# Changes to an antibody Fv against a Pseudomonadota cold-shock protein

A lysine projects from a loop of the target, a cold-shock protein from Pseudomonadota, beside a sheet bearing exposed phenylalanines and a histidine. All structures here are computed rather than measured, as is every verdict on whether a change strengthens, weakens or maintains binding.

Target sequence: MHTRVCVARGSRGRTHRIQHEVIKDMQYGTVKWFNDAKGFGFISPEDGSADVFVHFSAINAKGFRSLQEGQRVSYQLTQGPKGAQASEVTIAAEA

Starting Fv: VH: QVQLVQSGAEVKKPGASVKVSCKASGYTFTDYGISWVRQAPGQGLEWMGVIYPGGDTEYAQKLQGRVTMTTDTSTSTAYMELRSLRSDDTAVYYCARFDRSRFDVWGQGTTVTVSS VL: DIQMTQSPSSLSASVGDRVTITCRASEDIYIILSWYQQKPGKAPKLLIYAASTLQTGVPSRFSGSGSGTDFTLTISSLQPEDFATYYCQQFWTSFTFGQGTKLEIK

Predicted complex (target, then binder):
């Protein structure tokens, strides 16, 4: 769904070298808590920034979409009116 | 086919109790909560409460102390009992499957009339 | 309890019109909001959950947007079967409904 985009450096005006991969800014964090019944929770970002809201519909997984406290995840950051929220949340390998 | 089928209409006097049933089929009953919503004639929807997987309940503050929600997993049936009925409890009562931040399947409704 | 205020309380529109209905929460509910359609004598039907995710089987002319406290339901091209009352509902704490918006087809 999302593609990686690499943009070549240093172009002014038109360039004939095109990179078509889109590199999304991936964030990493640890699941702070997740309520299975209600389907939402929070991620503590690895960079120490404010906790990030996560809804079960943003989780990339087969089967039941859930997280467990302490899981390392990757995600894309979306800003809401009163705080950040995560999209494209995927369980990640240990750092 | 996922369905919720409710018990039939009830007529009650003030002070009585009513117990409405909601039989689920077509899915794993114990994986989802069941919520109850009522609608007085000509009025909007009013949330009454929810029973979660595992049996924990949460009730609307207005109804705390008068409502009890239970399930029977062997028959895949949820129950809502409302006690000490008043005339303003006259409404259509719906059950709905609670699936993480949504009510995705609804029963057909049960009319409860409370009159002297 | 979180109060949900819908606007307008009622409206009339013609087939083919673009219609918007708003819902305001008394406190931040992130995206934990659903929209329902209810026709007279029928149970409500889920249209949208998590503010913007279309429920399976719902026509694509329905869309939702918003987060935090301000949310919108849009019908891009009104059809005769869209005559109904529409409700928002939050699921952050308690599960309160908005008061409803009655949509009449002119």
């Amino acid at each position: 769904m999302h593609t990686r985009v690499c943009v070549a450096r240093g172009s002014r005006g038109r360039t004939h070298r095109i990179q078509h991969e889109v590199i999304k800014d991936m964030q990493y964090g640890t699941v702070k808590w997740f309520n299975d019944a209600k389907g939402f929770g929070f991620i503590s970002p690895e960079d120490g920034s404010a906790d990030v809201f996560v809804h079960f519909s943003a989780i990339n997984a087969k089967g039941f979409r859930s997280l467990q406290e302490g899981q390392r995840v990757s995600y894309q950051l979306t800003q809401g009116p009163k705080g950040a929220q995560a999209s494209e949340v995927t369980i990640a390998a240990e750092a | 086919q996922v369905q919720l089928v409710q018990s039939g209409a009830e007529v009650k006097k003030p002070g009585a109790s009513v117990k409405v049933s909601c039989k689920a089929s077509g899915y794993t009953f114990t994986d989802y909560g069941i919520s109850w919503v009522r609608q007085a004639p000509g009025q909007g929807l009013e949330w009454m409460g929810v029973i979660y997987p595992g049996g924990d309940t949460e009730y609307a503050q207005k109804l705390q102390g008068r409502v009890t929600m239970t399930t029977d997993t062997s028959t895949s049936t949820a129950y809502m009992e409302l006690r000490s009925l008043r005339s303003d409890d006259t409404a259509v009562y719906y059950c709905a499957r609670f699936d993480r931040s949504r009510f995705d399947v609804w029963g057909q409704g049960t009319t409860v009339t409370v009159s002297s | 309890d979180i109060q949900m205020t819908q606007s307008p309380s009622s409206l009339s529109a013609s087939v083919g019109d673009r219609v918007t209905i708003t819902c305001r929460a008394s406190e931040d509910i992130y995206i934990i909001l659903s929209w329902y359609q209810q026709k007279p004598g029928k149970a409500p039907k889920l249209l949208i959950y998590a503010a913007s995710t279309l429920q399976t089987g719902v026509p694509s002319r329905f869309s939702g947007s918003g987060s935090g406290t301000d949310f919108t339901l849009t019908i891009s091209s009104l059809q005769p079967e869209d005559f109904a009352t529409y409700y928002c509902q939050q699921f952050w704490t308690s599960f309160t409904f908005g008061q409803g918006t009655k949509l009449e087809i002119k």

Fv residues are marked heavy or light and numbered sequentially along each chain; unmarked residues belong to the target. Initially, light Y30, light I31, light I32 and light W92 cover the patch formed by F40, F42, F53 and H55, while heavy CDR-H2 and CDR-H3 meet the loop around K38. Each variant is built on and compared with the current lead, at first the starting Fv.

## Light A50T

Light A50T leaves predicted binding essentially unchanged. In CDR-L2, alanine grazes H55 and S57, whereas the larger threonine rests against H55. The closer contact brings no clear advantage and is not kept.

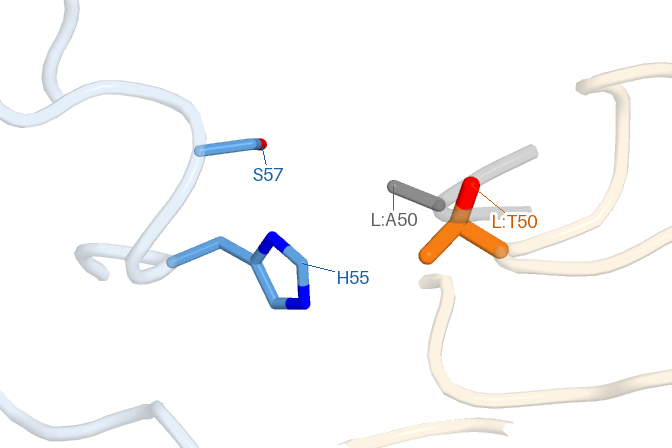
Light A50T beside H55 and S57, with the old side chain gray, the new one orange and target residues blue. Dashes in these pictures mark polar contacts in a single prediction; the text counts only contacts that most of the models share.

## Heavy Y52G

Heavy Y52G ranks worse. The CDR-H2 tyrosine lies against A37; glycine has no lasting contact, and the pose shifts. The ring may help seat the heavy chain on the target loop, and it stays.

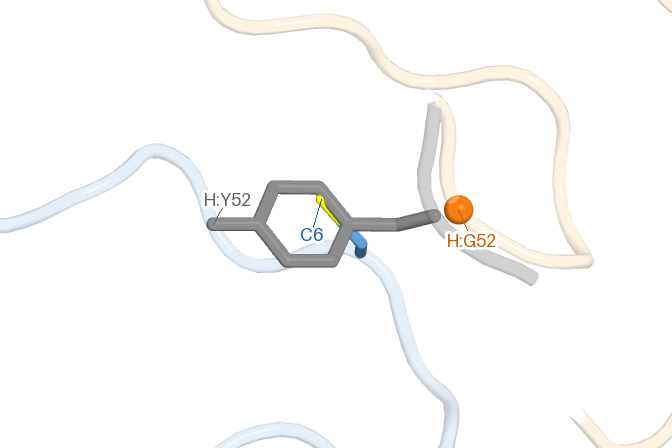
Heavy Y52G with target C6, the earlier binder superposed on the new pose.

## Light F91L

Light F91L gives a predicted gain and becomes the current lead. Both side chains only brush F40 from CDR-L3, so direct contact does not explain the result. Elsewhere, hydrogen bonds form between heavy S101 and H55 and between the light W92 backbone and K38, suggesting that the smaller leucine lets nearby loops settle differently.

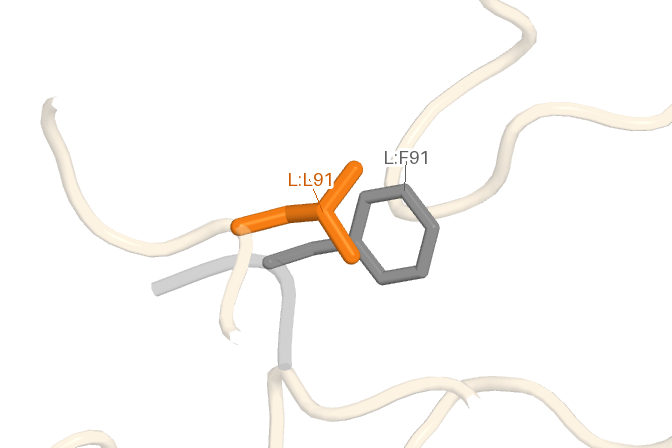
Light F91L, with no target residue near enough to be drawn.

## Heavy F98V + light I31V + light Y49H

Heavy F98V + light I31V + light Y49H is strongly disfavored by the calculation and is discarded. Heavy V98 loses the CDR-H3 ring's contacts with A37 and K38, and light V31 in CDR-L1 keeps F53 but loses H55. Light H49, in the framework, engages F56 more closely than tyrosine does. Heavy Y52 also leaves K38, and heavy S101 loses its bond to H55. Thinner packing is a plausible cause, though no single change can be blamed.

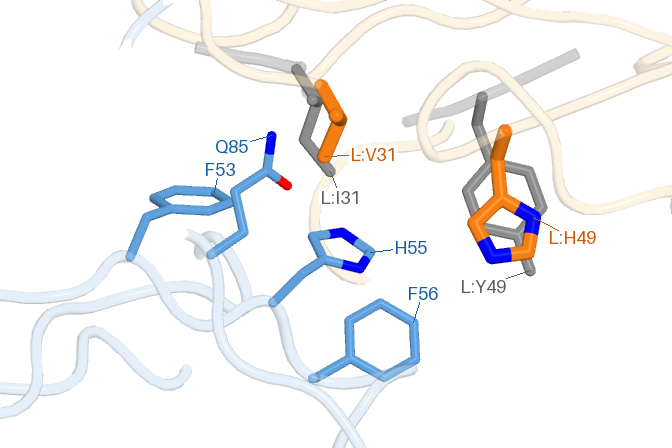
Light I31V and light Y49H with F53, H55, F56 and Q85.

## Heavy Y52H + heavy S101R + light Y30F

Heavy Y52H + heavy S101R + light Y30F ranks far worse and is set aside. In the current lead, heavy Y52 touches A37 and K38, heavy S101 hydrogen-bonds to H55 and the K38 backbone, and light Y30 covers F42 and F53. The variant cannot be placed reliably, so crowding by the much longer arginine is only a conjecture.

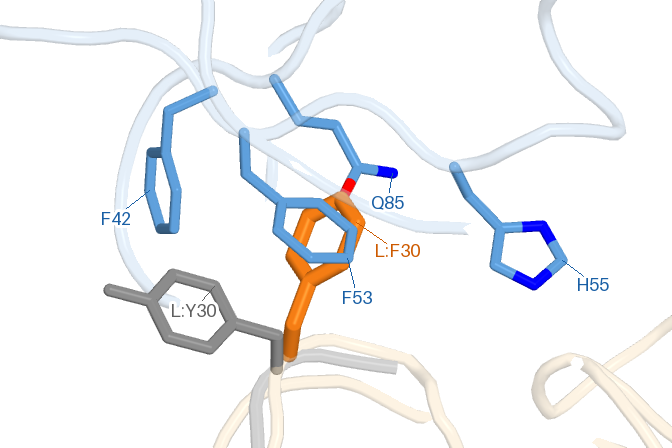
Light Y30F near F42, F53, H55 and Q85, with the variant overlaid on the earlier pose.

## Heavy R100G + light Y49L + light L91V

Heavy R100G + light Y49L + light L91V brings a large predicted loss, and the current lead stands. Heavy R100 in CDR-H3 spans D36, K38, G39 and F56 and hydrogen-bonds to the R65 backbone, whereas light Y49 and light L91 only skim F56 and F40, respectively. Removing the arginine is the likeliest cause, but the changes are not separated and the new pose is uncertain.

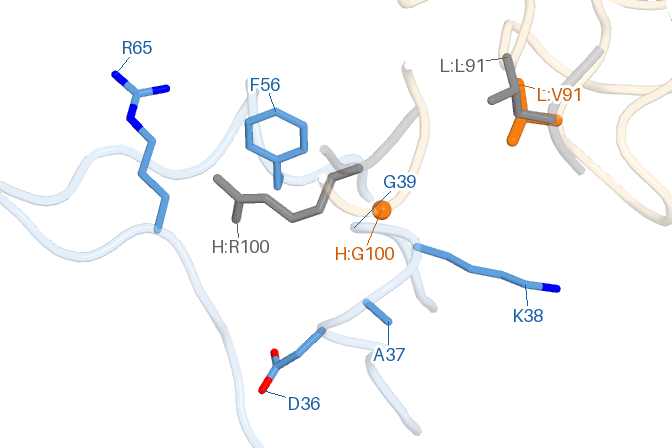
Heavy R100G and light L91V, overlaid on the earlier pose, with the D36–G39 stretch, F56 and R65.

## Light I32G

Light I32G is predicted to weaken binding sharply and is dropped. This CDR-L1 isoleucine sits against F40, F53 and H55, none of which glycine holds, and light W92 also loses F42. The aromatic patch appears to need hydrophobic bulk here.

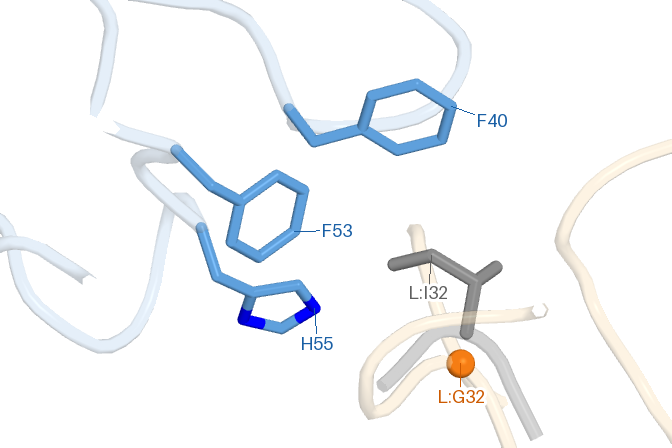
Light I32G with F40, F53 and H55.

## Heavy E58W

Heavy E58W is disfavored by the calculation. The CDR-H2 glutamate forms a salt bridge with K38, while the neutral tryptophan finds no stable partner. K38 also loses its contacts with heavy Y52 and the light W92 backbone. Charge pairing seems more useful than size here, and glutamate is retained.

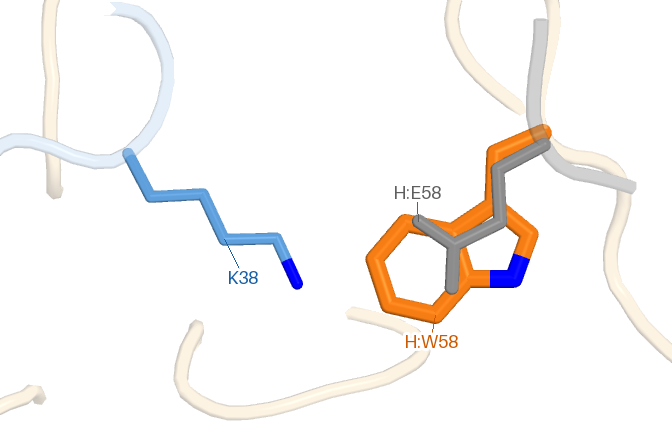
Heavy E58W with K38.

## Heavy F98N

Heavy F98N produces a predicted loss and is not adopted. The small, polar asparagine gives up the ring's packing against A37 and K38, and heavy Y52 and light W92 again lose their K38 contacts. A large side chain here probably helps enclose the lysine's aliphatic stem.

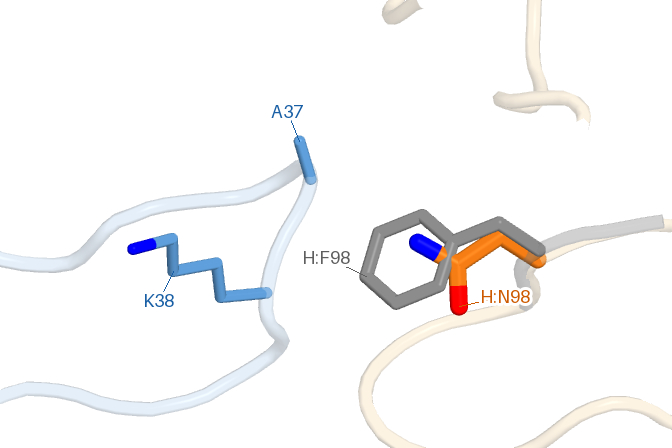
Heavy F98N with A37 and K38.

## Light T53L

Light T53L ranks better and joins light F91L in the current lead. The CDR-L2 threonine has no persistent contact, whereas leucine just reaches S57; meanwhile the light W92 backbone bond to K38 disappears. Extra nonpolar surface at the rim may help, but these contacts explain little.

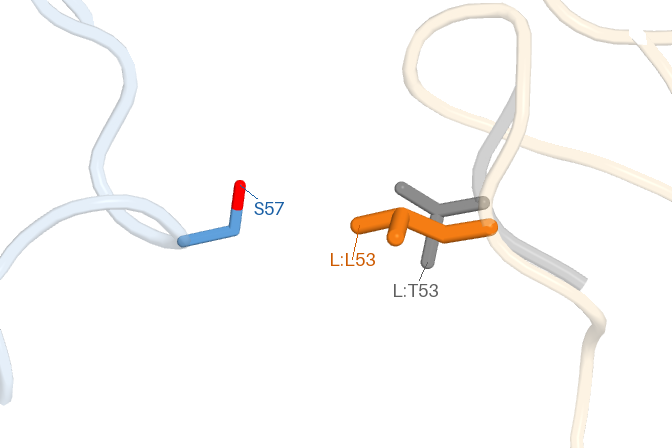
Light T53L with S57.

## Light A50S

With light A50S, predicted binding weakens, so alanine stays. Serine turns a glancing contact with H55 into a hydrogen bond, but heavy S101 loses its own bond to that histidine. Heavy R100 trades packing against K38 for a bond to the D36 backbone, while light W92 and light F95 pick up K38. The new interactions may not repay those displaced.

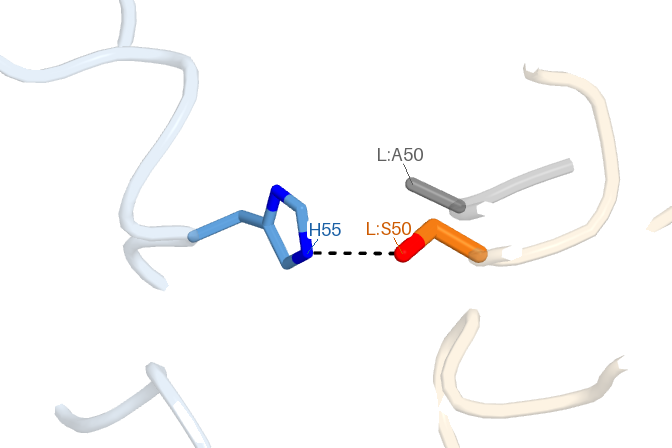
Light A50S with H55.

## Heavy Y52L + heavy R100E + light Y30I

Heavy Y52L + heavy R100E + light Y30I ranks far below the current lead and is discarded. It removes the rings that meet A37 and K38 on the heavy side and F42 and F53 on the light side. It also reverses the charge of heavy R100, which lies along K38, G39, F56 and F64 and bonds to the R65 backbone. Glutamate cannot replace arginine as a hydrogen-bond donor, but without a dependable pose the cause remains open.

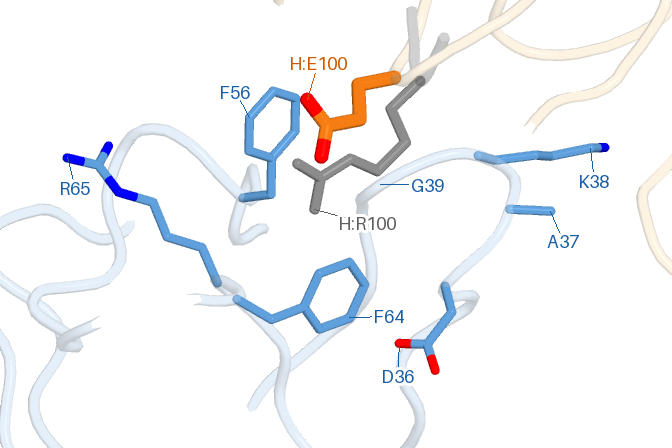
Heavy R100E, overlaid on the earlier pose, with the D36–G39 stretch, F56, F64 and R65.

## Light L53Y

Light L53Y yields a predicted loss, and leucine remains. Tyrosine presses against S57 and hydrogen-bonds to it, where leucine only grazes it, but heavy Y52 loses K38. A closer fit at the rim may come at a cost elsewhere.

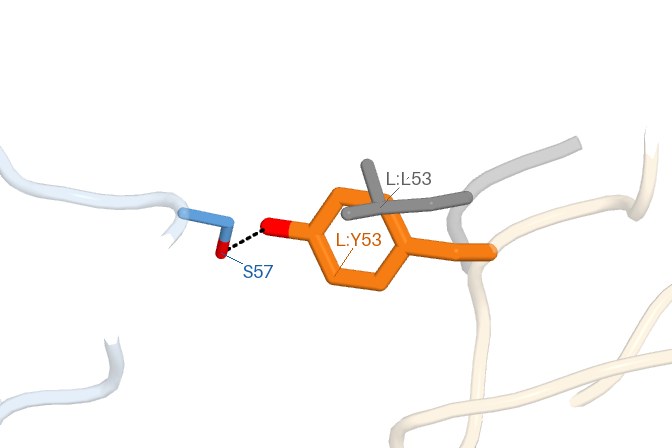
Light L53Y with S57.

## Light D28E

Light D28E ranks level with the current lead and is not carried forward. The longer CDR-L1 side chain keeps its charge and firms up a marginal contact with K82, apparently to little effect.

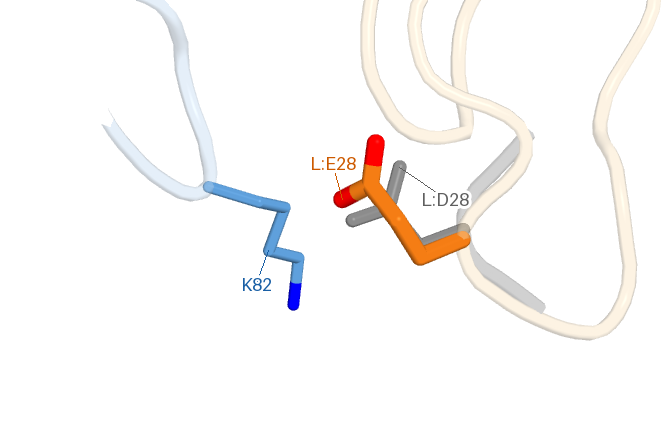
Light D28E with K82.

## Light L53I

Light L53I is neutral in the calculation, so leucine is kept. Both isomers make only faint contact with S57, suggesting that branching matters little here.

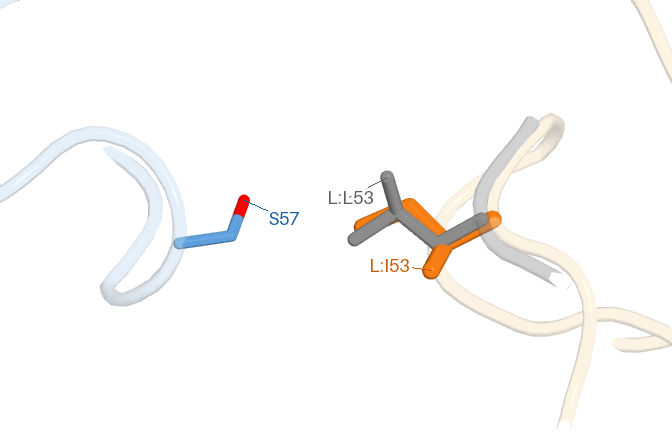
Light L53I with S57.

## Heavy F98M + light I31L + light L53H

Heavy F98M + light I31L + light L53H ranks worse and is dropped. Methionine keeps K38 but loses A37, light L31 preserves packing against F53 and H55, and histidine both rests on and hydrogen-bonds to S57. Heavy R100 and heavy S101 gain backbone bonds to A37 and K38, respectively, but the arginine's bond to R65 is lost. The result echoes light L53Y, although the individual effects are unresolved.

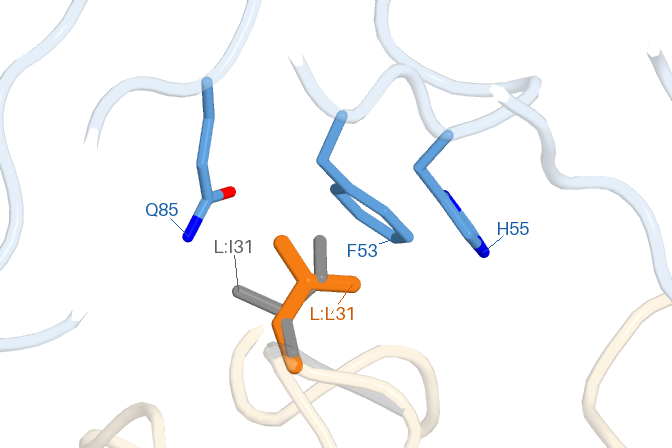
Light I31L with F53, H55 and Q85.

## Heavy E58Q + heavy S101P + light L91F

For heavy E58Q + heavy S101P + light L91F, the predicted loss is large and the current lead is unchanged. Glutamine removes the charge paired with K38, proline lacks the donors available to serine for bonding to H55 and the K38 backbone, and phenylalanine undoes the earlier favorable change near F40. Each could contribute, but no trustworthy pose emerges.

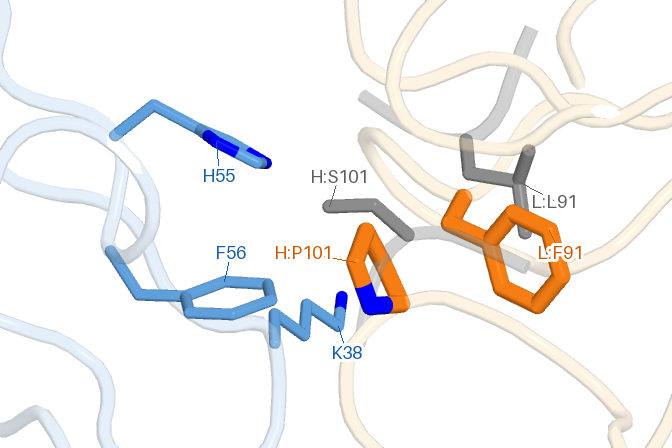
Heavy S101P and light L91F, overlaid on the earlier pose, with K38, H55 and F56.

## Heavy D31S + heavy F98Y + light I32L

Heavy D31S + heavy F98Y + light I32L is favored by the calculation and becomes the current lead. Heavy position 31, in CDR-H1, has no sustained contact before or after. Heavy Y98 keeps a ring against K38 but loses A37, and light L32 covers F40 and F53 as isoleucine does. Light W92 loses F53. These contacts do not explain the gain, which belongs to the combination.

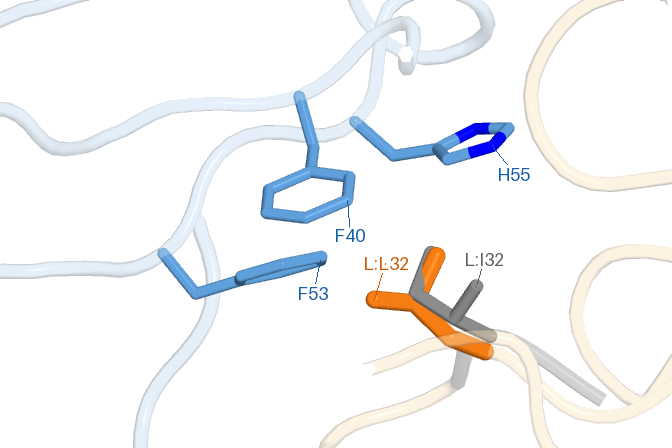
Light I32L with F40, F53 and H55.

## The resulting design and the target's preferences

The best design carries heavy D31S + heavy F98Y + light I32L + light T53L + light F91L. It ranks far better than the start, and its interface is predicted with confidence.

Final Fv: VH: QVQLVQSGAEVKKPGASVKVSCKASGYTFTSYGISWVRQAPGQGLEWMGVIYPGGDTEYAQKLQGRVTMTTDTSTSTAYMELRSLRSDDTAVYYCARYDRSRFDVWGQGTTVTVSS VL: DIQMTQSPSSLSASVGDRVTITCRASEDIYILLSWYQQKPGKAPKLLIYAASLLQTGVPSRFSGSGSGTDFTLTISSLQPEDFATYYCQQLWTSFTFGQGTKLEIK

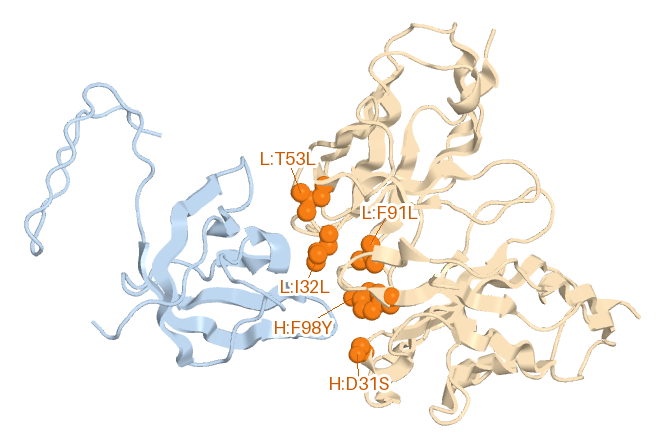
The final complex, with the target pale blue, the binder pale orange and side chains that differ from the start as orange spheres.

The predictions favor surrounding K38 with an acid at heavy 58, aromatic rings at heavy 52 and 98, and a small donor at heavy 101 for the lysine's backbone. Heavy R100 extends this surface to F56, F64 and R65. On the phenylalanine patch, they favor leucine or isoleucine at light 32, flanked by light Y30, light I31 and light W92. Support for heavy R100, heavy S101, light Y30 and light I31 comes only from contacts and combined changes, and light W92 is never varied.

At positions with little direct contact, the calculation prefers leucine at light 91, leucine or isoleucine at light 53, and alanine or threonine at light 50. It disfavors glycine at heavy 52 or light 32, asparagine at heavy 98, and trading the K38 salt bridge for bulk. It also disfavors serine at light 50 and tyrosine at light 53, even though each makes a new hydrogen bond to the target.